# A helical minibinder against a bacterial PAS domain

## The starting design and its pose

The starting design is a 64-residue helical minibinder that lies across the β-sheet and adjoining loops of a bacterial PAS domain (S-box). All structures and outcomes described here come from computation, not from laboratory measurement.

Target sequence: MQNVLNSIEIAVLFLDQNLNVRRYTERAAAIISLRESDIGRPLSDLTSSLRYPELQDDASRTLETLATSEKQITTSDDRWFSVRIIPYRRLDNVIDGVVITLVDITETKNLESALRHKPEA

Starting binder: SEAEEVARKMRKALDEKDFIELVKLIMYIFKSNSKKLWEVFGNNAYRLSDYFPEIIKAAKELNQ

This is the structural model for those sequences.
């Protein structure tokens, strides 16, 4: 048995229809520096390590179009994340906001970089 | 389809509070680049969020 289950890192942030913070996992809080006092605050007011200037526009577009988005984003400390913005529904199938997922892809990016810099000869 | 099967399994696991199965399904989705699989996650994210502490605990126990 390998450590596949060890790599599950549930980093999820829920925003309501006004893009205010509703709920988040501890892992998401660690990545983007969320605190309980941020509940109810607009996404635009949050300080974040993510270099993602389009984030609010992409979240608004997801609410309007119901289309998911995915971008590969760096942090200020040079980690890479696949950031997905996905509409979510309550039990009654009413769109209730967006969920933002963050998956750390730094190791994948490091491997890609190492392969590009290897001598071909 | 793969997405329809994962959706059915996830709804069943949520109904039964089968946290081990939920861990497996979430891991499967999180390793994927499939738009349809990520939509399954989004459609179930609200219910999943009620159980994130239990799901994380189950993931740690499986890793034992």
């Amino acid at each position: 048995m390998q450590n596949v289950l060890n790599s599950i890192e549930i980093a999820v942030l829920f925003l309501d229809q006004n893009l205010n913070v509703r709920r988040y996992t501890e892992r998401a809080a660690a990545i983007i520096s969320l605190r309980e006092s941020d509940i109810g605050r607009p996404l635009s007011d949050l300080t974040s390590s993510l270099r993602y200037p389009e984030l609010q526009d992409d979240a608004s577009r997801t609410l309007e179009t119901l289309a998911t988005s995915e971008k590969q984003i760096t942090t200020s400390d040079d980690r890479w994340f696949s950031v997905r913005i996905i509409p979510y529904r309550r039990l009654d199938n009413v769109i209730d906001g967006v969920v933002i997922t963050l998956v750390d892809i730094t190791e994948t990016k490091n491997l890609e970089s190492a392969l590009r810099h290897k001598p071909e000869a | 389809s793969e997405a329809e099967e994962v959706a059915r399994k996830m709804r069943k696991a949520l109904d039964e509070k089968d946290f081990i199965e939920l861990v497996k399904l979430i891991m499967y989705i999180f390793k994927s680049n499939s738009k349809k699989l990520w939509e399954v996650f989004g459609n179930n994210a609200y219910r999943l969020s009620d159980y994130f502490p239990e799901i994380i605990k189950a993931a740690k126990e499986l890793n034992q």

Binder helix 2 brings Ile26 and Met27 against target Ile8, and Phe30 against target Val103. In the following loop, Ser32 and Asn33 hydrogen-bond to target Arg84. Helix 3 crosses the sheet, laying Trp38, Phe41, Ala45 and Phe52 on a largely nonpolar surface that includes target Val12, Phe14, Ile86 and Thr101. Beside them, binder Ser49 and Asp50 make polar contacts with target Arg23.

Each variant is compared with its parent, the best design at that point. Substitutions always refer to the binder.

## The edges of the interface

The first variant combines M10F in helix 1 with Y46S in helix 3, and it scores below the parent. Position 10 makes no lasting contact with the target as either residue. Binder Tyr46 rests against target Tyr88 and Arg90, whereas serine reaches only Tyr88. Loss of the ring is a plausible cause, although an effect of Phe10 on the binder's fold cannot be excluded.

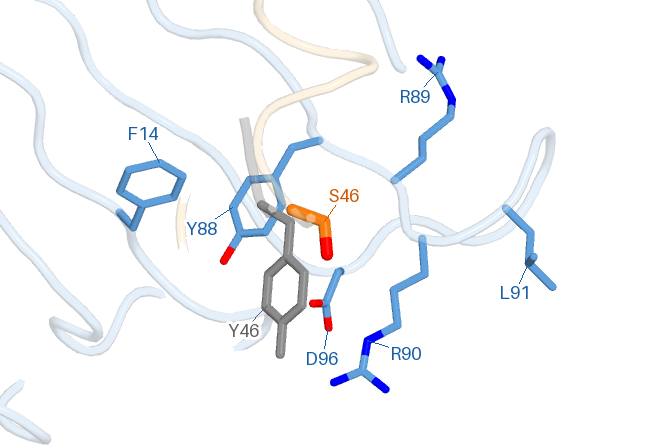
Y46S beside target Tyr88 and Arg90, with the old side chain in gray, the new one in orange and target residues in blue. These views use one predicted model apiece and draw its polar contacts as dashes; the text goes by what most predictions agree on, which may be fewer bonds.

Together, F30M in helix 2 and S32R in the loop are predicted to weaken binding. Methionine leaves target Val103 for Ser7, Ile8 and Ile10. Binder Arg32 loses the backbone hydrogen bond to target Arg84 and finds no replacement, perhaps because like charges repel. Either substitution could be responsible.

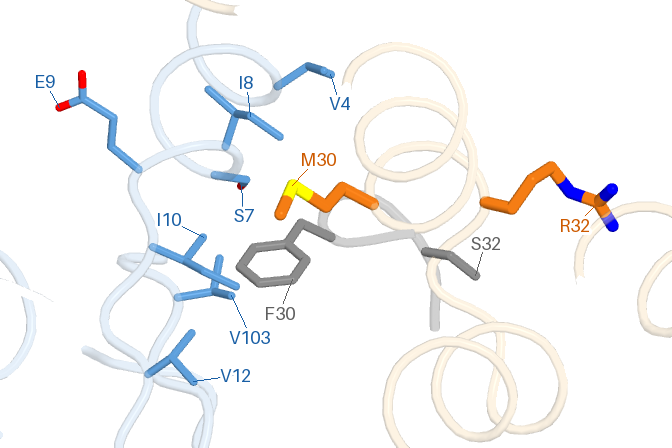
F30M and S32R, with target Ser7, Ile8, Ile10 and Val103.

With V23A, in helix 2, the design comes out ahead in the prediction and becomes the parent. Valine and alanine both merely graze target Ile8. Elsewhere, binder Ile56 and Ala59 now meet target Ile10 and Ile8, respectively, while binder Asn63 no longer rests on target Leu5. The smaller side chain may let helix 3 settle against this target loop.

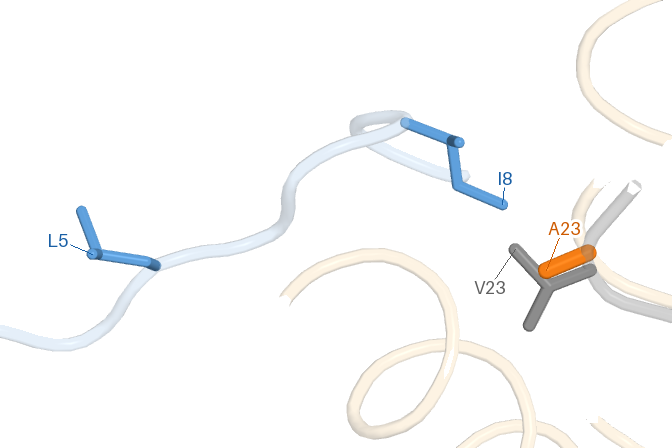
V23A near target Leu5 and Ile8.

## The face against the β-sheet

Pairing S32T in the loop with F41L in helix 3 gives a variant that scores far below the parent. Beforehand, binder Ser32 bonds to target Arg84, and Phe41 covers target Val12 and Thr101. Afterward, the binder cannot be placed reliably. Leucine may fill the ring's space poorly, or branched threonine may strain the loop, and this variant does not separate the two.

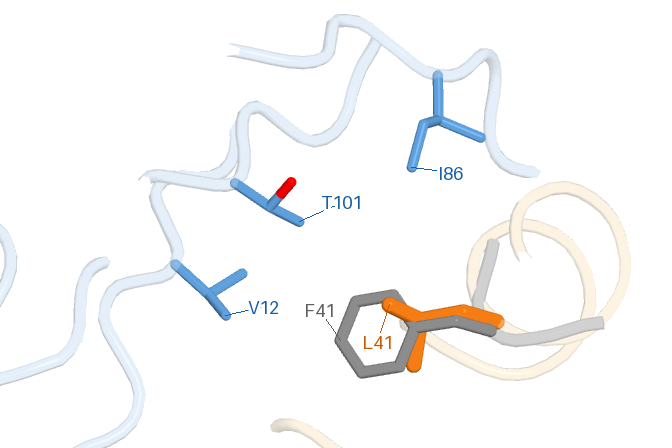
F41L with target Val12, Ile86 and Thr101.

W38E, in helix 3, is predicted to weaken binding greatly. The tryptophan spans target Arg84, Ile86, Thr101 and Val103, and with glutamate no dependable binding mode emerges. Although glutamate could in principle pair with the arginine, that probably cannot repay the loss of a broad ring on a mostly nonpolar patch.

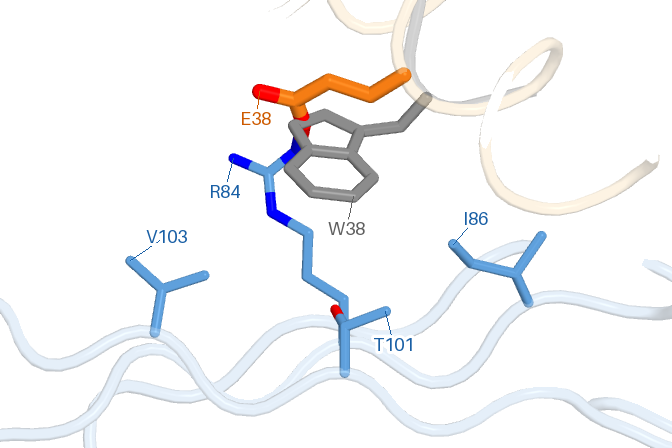
W38E with target Arg84, Ile86, Thr101 and Val103.

In helix 2, F30V comes out behind in the prediction. Phe30 touches target Ile10 in this parent, and valine touches both Ile10 and Val103. However, binder Ser32 loses its bond to target Arg84, and binder Phe41 and Phe52 part from target Val12 and Ile10, respectively. The shorter residue seems to reach the target at the expense of the wider fit.

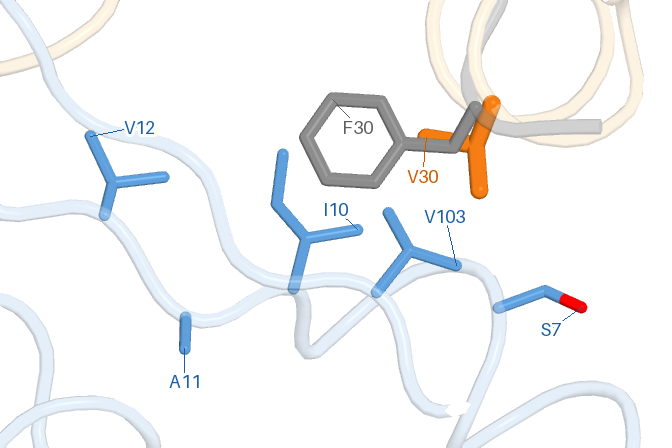
F30V with target Ile10, Val12 and Val103.

A variant carrying F30W in helix 2 and E39R in helix 3 scores above the parent, and both substitutions are carried forward. The larger ring keeps target Ile10 and extends to Val12. Binder Glu39 only brushes target Thr68, whereas the longer arginine donates a hydrogen bond to the backbone of target Leu66 and lies against Pro87. Binder Tyr46 also gains contact with target Phe14. Both changes make chemical sense, but neither can be credited alone.

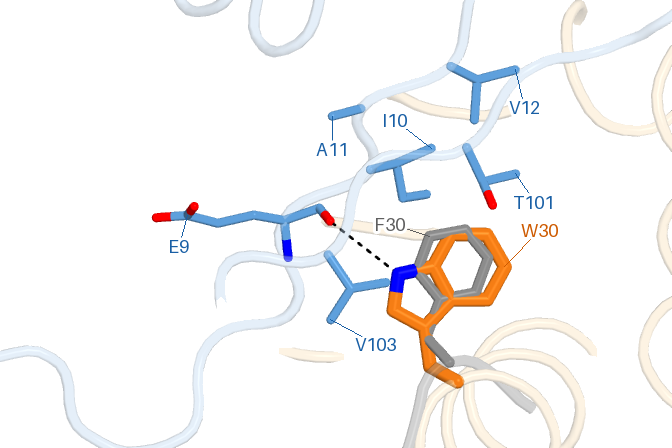
F30W with target Ile10, Val12, Thr101 and Val103.

## Around the target's N-terminal segment

A59I, near the end of helix 3, is predicted to strengthen binding and is retained. Alanine touches target Ile8, while isoleucine lies against Ile10. Binder Ile26 now also reaches target Ile10, and Trp30 reaches target Ile8. The added hydrocarbon appears to knit a hydrophobic cluster around these target isoleucines.

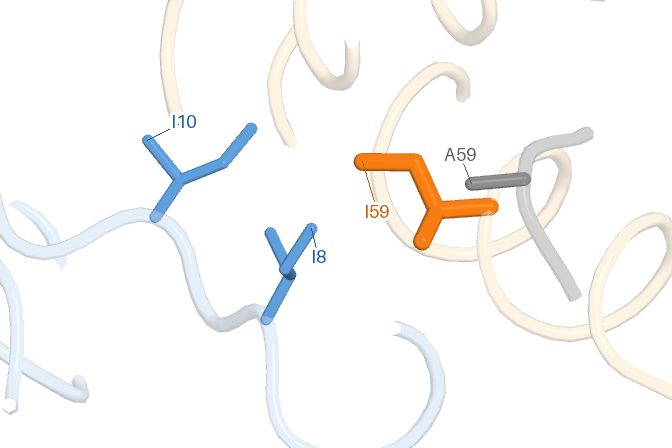
A59I beside target Ile8 and Ile10.

The charge reversal K31E, at the end of helix 2, scores below the parent. Lysine makes only glancing contact with target Ile8, as glutamate does with target Val4 and Leu5. These marginal contacts do not explain the result.

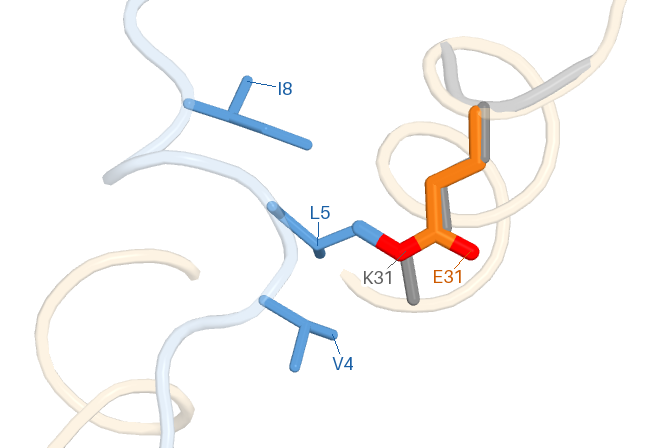
K31E near target Val4, Leu5 and Ile8.

The prediction puts I55T, in helix 3, behind the parent. Isoleucine just reaches target Ile10, and threonine has no consistent partner on the target. Since little direct contact is lost, the smaller, more polar residue may instead give less support to the neighboring hydrophobic side chains.

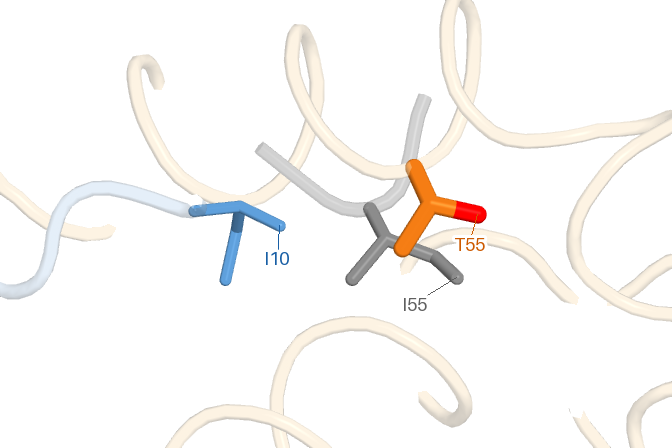
I55T near target Ile10.

K31M, which places an uncharged side chain at the end of helix 2, is predicted to weaken binding. Its faint contact moves from target Ile8 to Leu5. Binder Met27 and Trp30 gain target Leu5 and Thr101, respectively, but binder Ile26 and Phe41 lose target Ile10 and Val12. Both replacements of Lys31 remove a positive charge, which may matter even though no salt bridge to the target is seen.

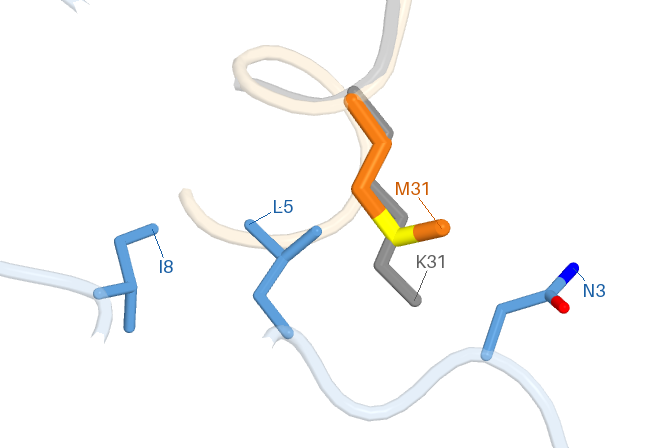
K31M near target Asn3, Leu5 and Ile8.

## Helix 3 over the central strands

Combining the helix 2 reversion W30F with A45L in helix 3 leaves the design far behind in the prediction. Position 30 keeps target Ile10 but trades Ile8 and Val12 for Val103. Leucine adds target Tyr88 and Val99 to alanine's contact with Phe14. Meanwhile, binder Phe41 shifts from target Val12 and Thr101 to Ile86, and binder Arg39 loses its backbone hydrogen bond. Helix 3 appears displaced, though this pair alone cannot show which substitution is responsible.

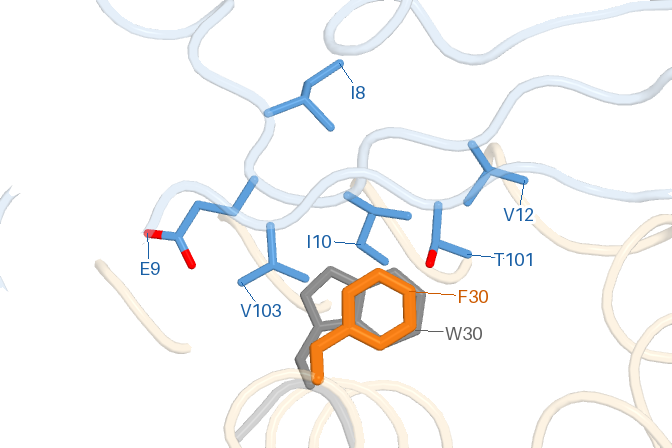
W30F with target Ile8, Ile10, Val12 and Val103.

F52M, farther along helix 3, scores far below the parent. The phenyl ring contacts target Ile10, Val12, Phe14 and Thr25, of which methionine keeps only Phe14. Binder Ile26 also loses target Ile10. A slender, flexible chain apparently cannot cover this patch as a flat ring does.

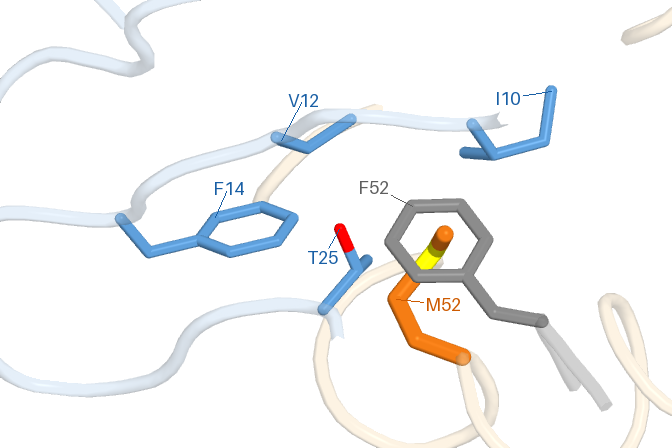
F52M with target Ile10, Val12, Phe14 and Thr25.

G42R, also in helix 3, is predicted to weaken binding sharply. Glycine sits just within reach of target Ile86, Pro87, Tyr88 and Val99, and the arginine variant yields no trustworthy arrangement of the complex. Glycine usually destabilizes helices, but here its lack of a side chain probably permits a close approach that arginine obstructs.

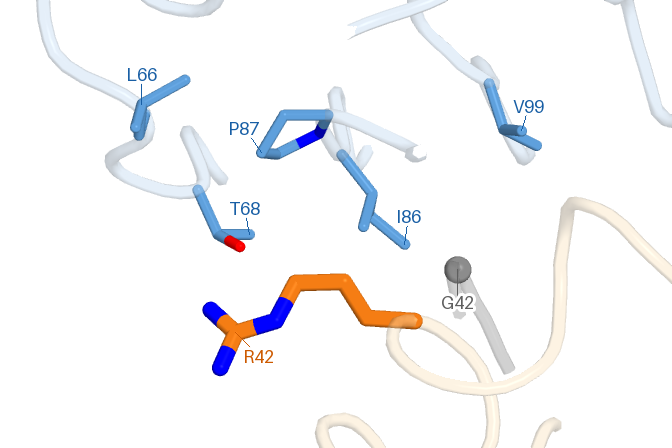
G42R with target Leu66, Ile86, Pro87 and Val99.

On its own, A45L scores far below the parent. Leucine again extends from target Phe14 to Tyr88 and Val99, and binder Ser49 gains a hydrogen bond to target Tyr88. Yet binder Trp30 loses target Ile8, Asn33 its bond to target Arg84, and Phe41 its contact with target Val12. A45L therefore suffices for a large loss without W30F. Leucine probably acts as a wedge, gaining local contact while unseating other residues.

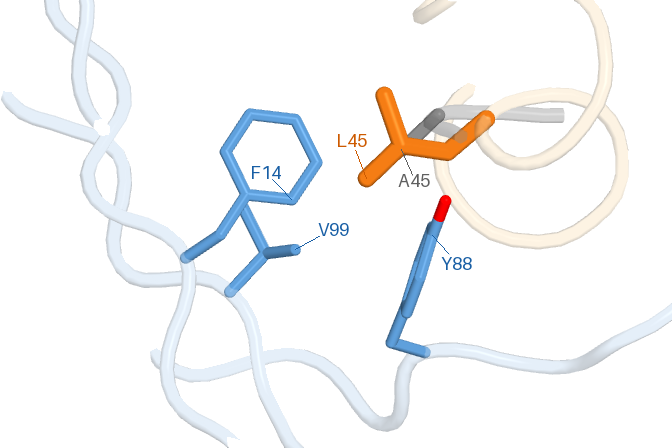
A45L with target Phe14, Tyr88 and Val99.

One helical turn away, F41V comes out far behind in the prediction. The parent's ring rests on target Val12, Val99 and Thr101, whereas with valine the binder's placement becomes uncertain. The earlier variant containing F41L behaves similarly, suggesting that smaller aliphatic residues cannot fill this site.

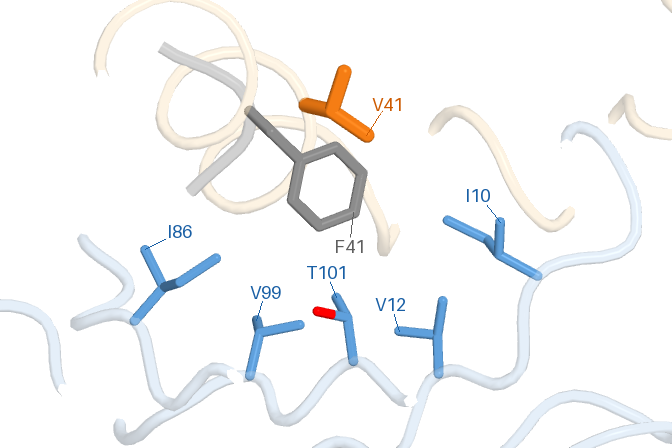
F41V with target Val12, Ile86, Val99 and Thr101.

## The interface as a whole

The best design carries V23A, F30W, E39R and A59I. It scores far above the starting design, and its interface is predicted with confidence.

Final binder: SEAEEVARKMRKALDEKDFIELAKLIMYIWKSNSKKLWRVFGNNAYRLSDYFPEIIKAIKELNQ

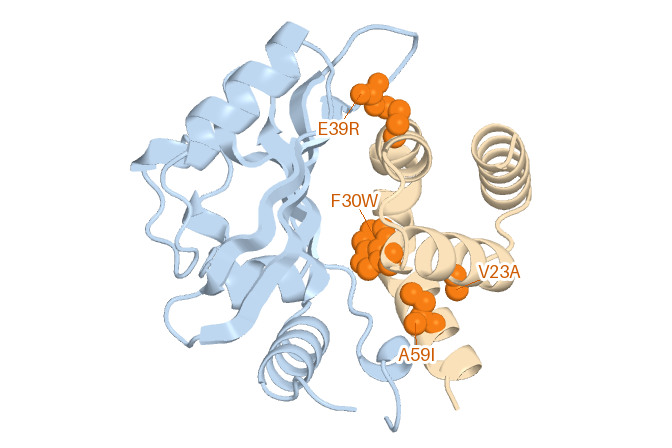
The final complex, with the target in pale blue, the binder in pale orange and side chains that differ from the start as orange spheres.

The predictions favor a binder that covers the target's sheet with aromatic rings: Trp38 over target Ile86 and Val103, Phe41 over target Val12 and Thr101, and Phe52 across target Ile10 and Phe14. Between these rings they favor small residues, Gly42 and Ala45, which probably let helix 3 lie close.

Around target Ile8 and Ile10, the preferred surface is hydrophobic, with isoleucine at binder positions 55 and 59, a large aromatic at 30 and the smaller alanine at 23. Trp30 and Arg39 are supported as a pair. At the margins, the best model keeps binder Lys31 and Tyr46, along with polar links from Ser32 and Asn33 to target Arg84, from Asn43 to target Arg89, and from Ser49 and Asp50 to target Arg23.

The predictions argue most strongly against replacing the rings at 38, 41 and 52 with smaller or charged side chains, and against bulky residues at 42 and 45, even where the added bulk makes new contacts.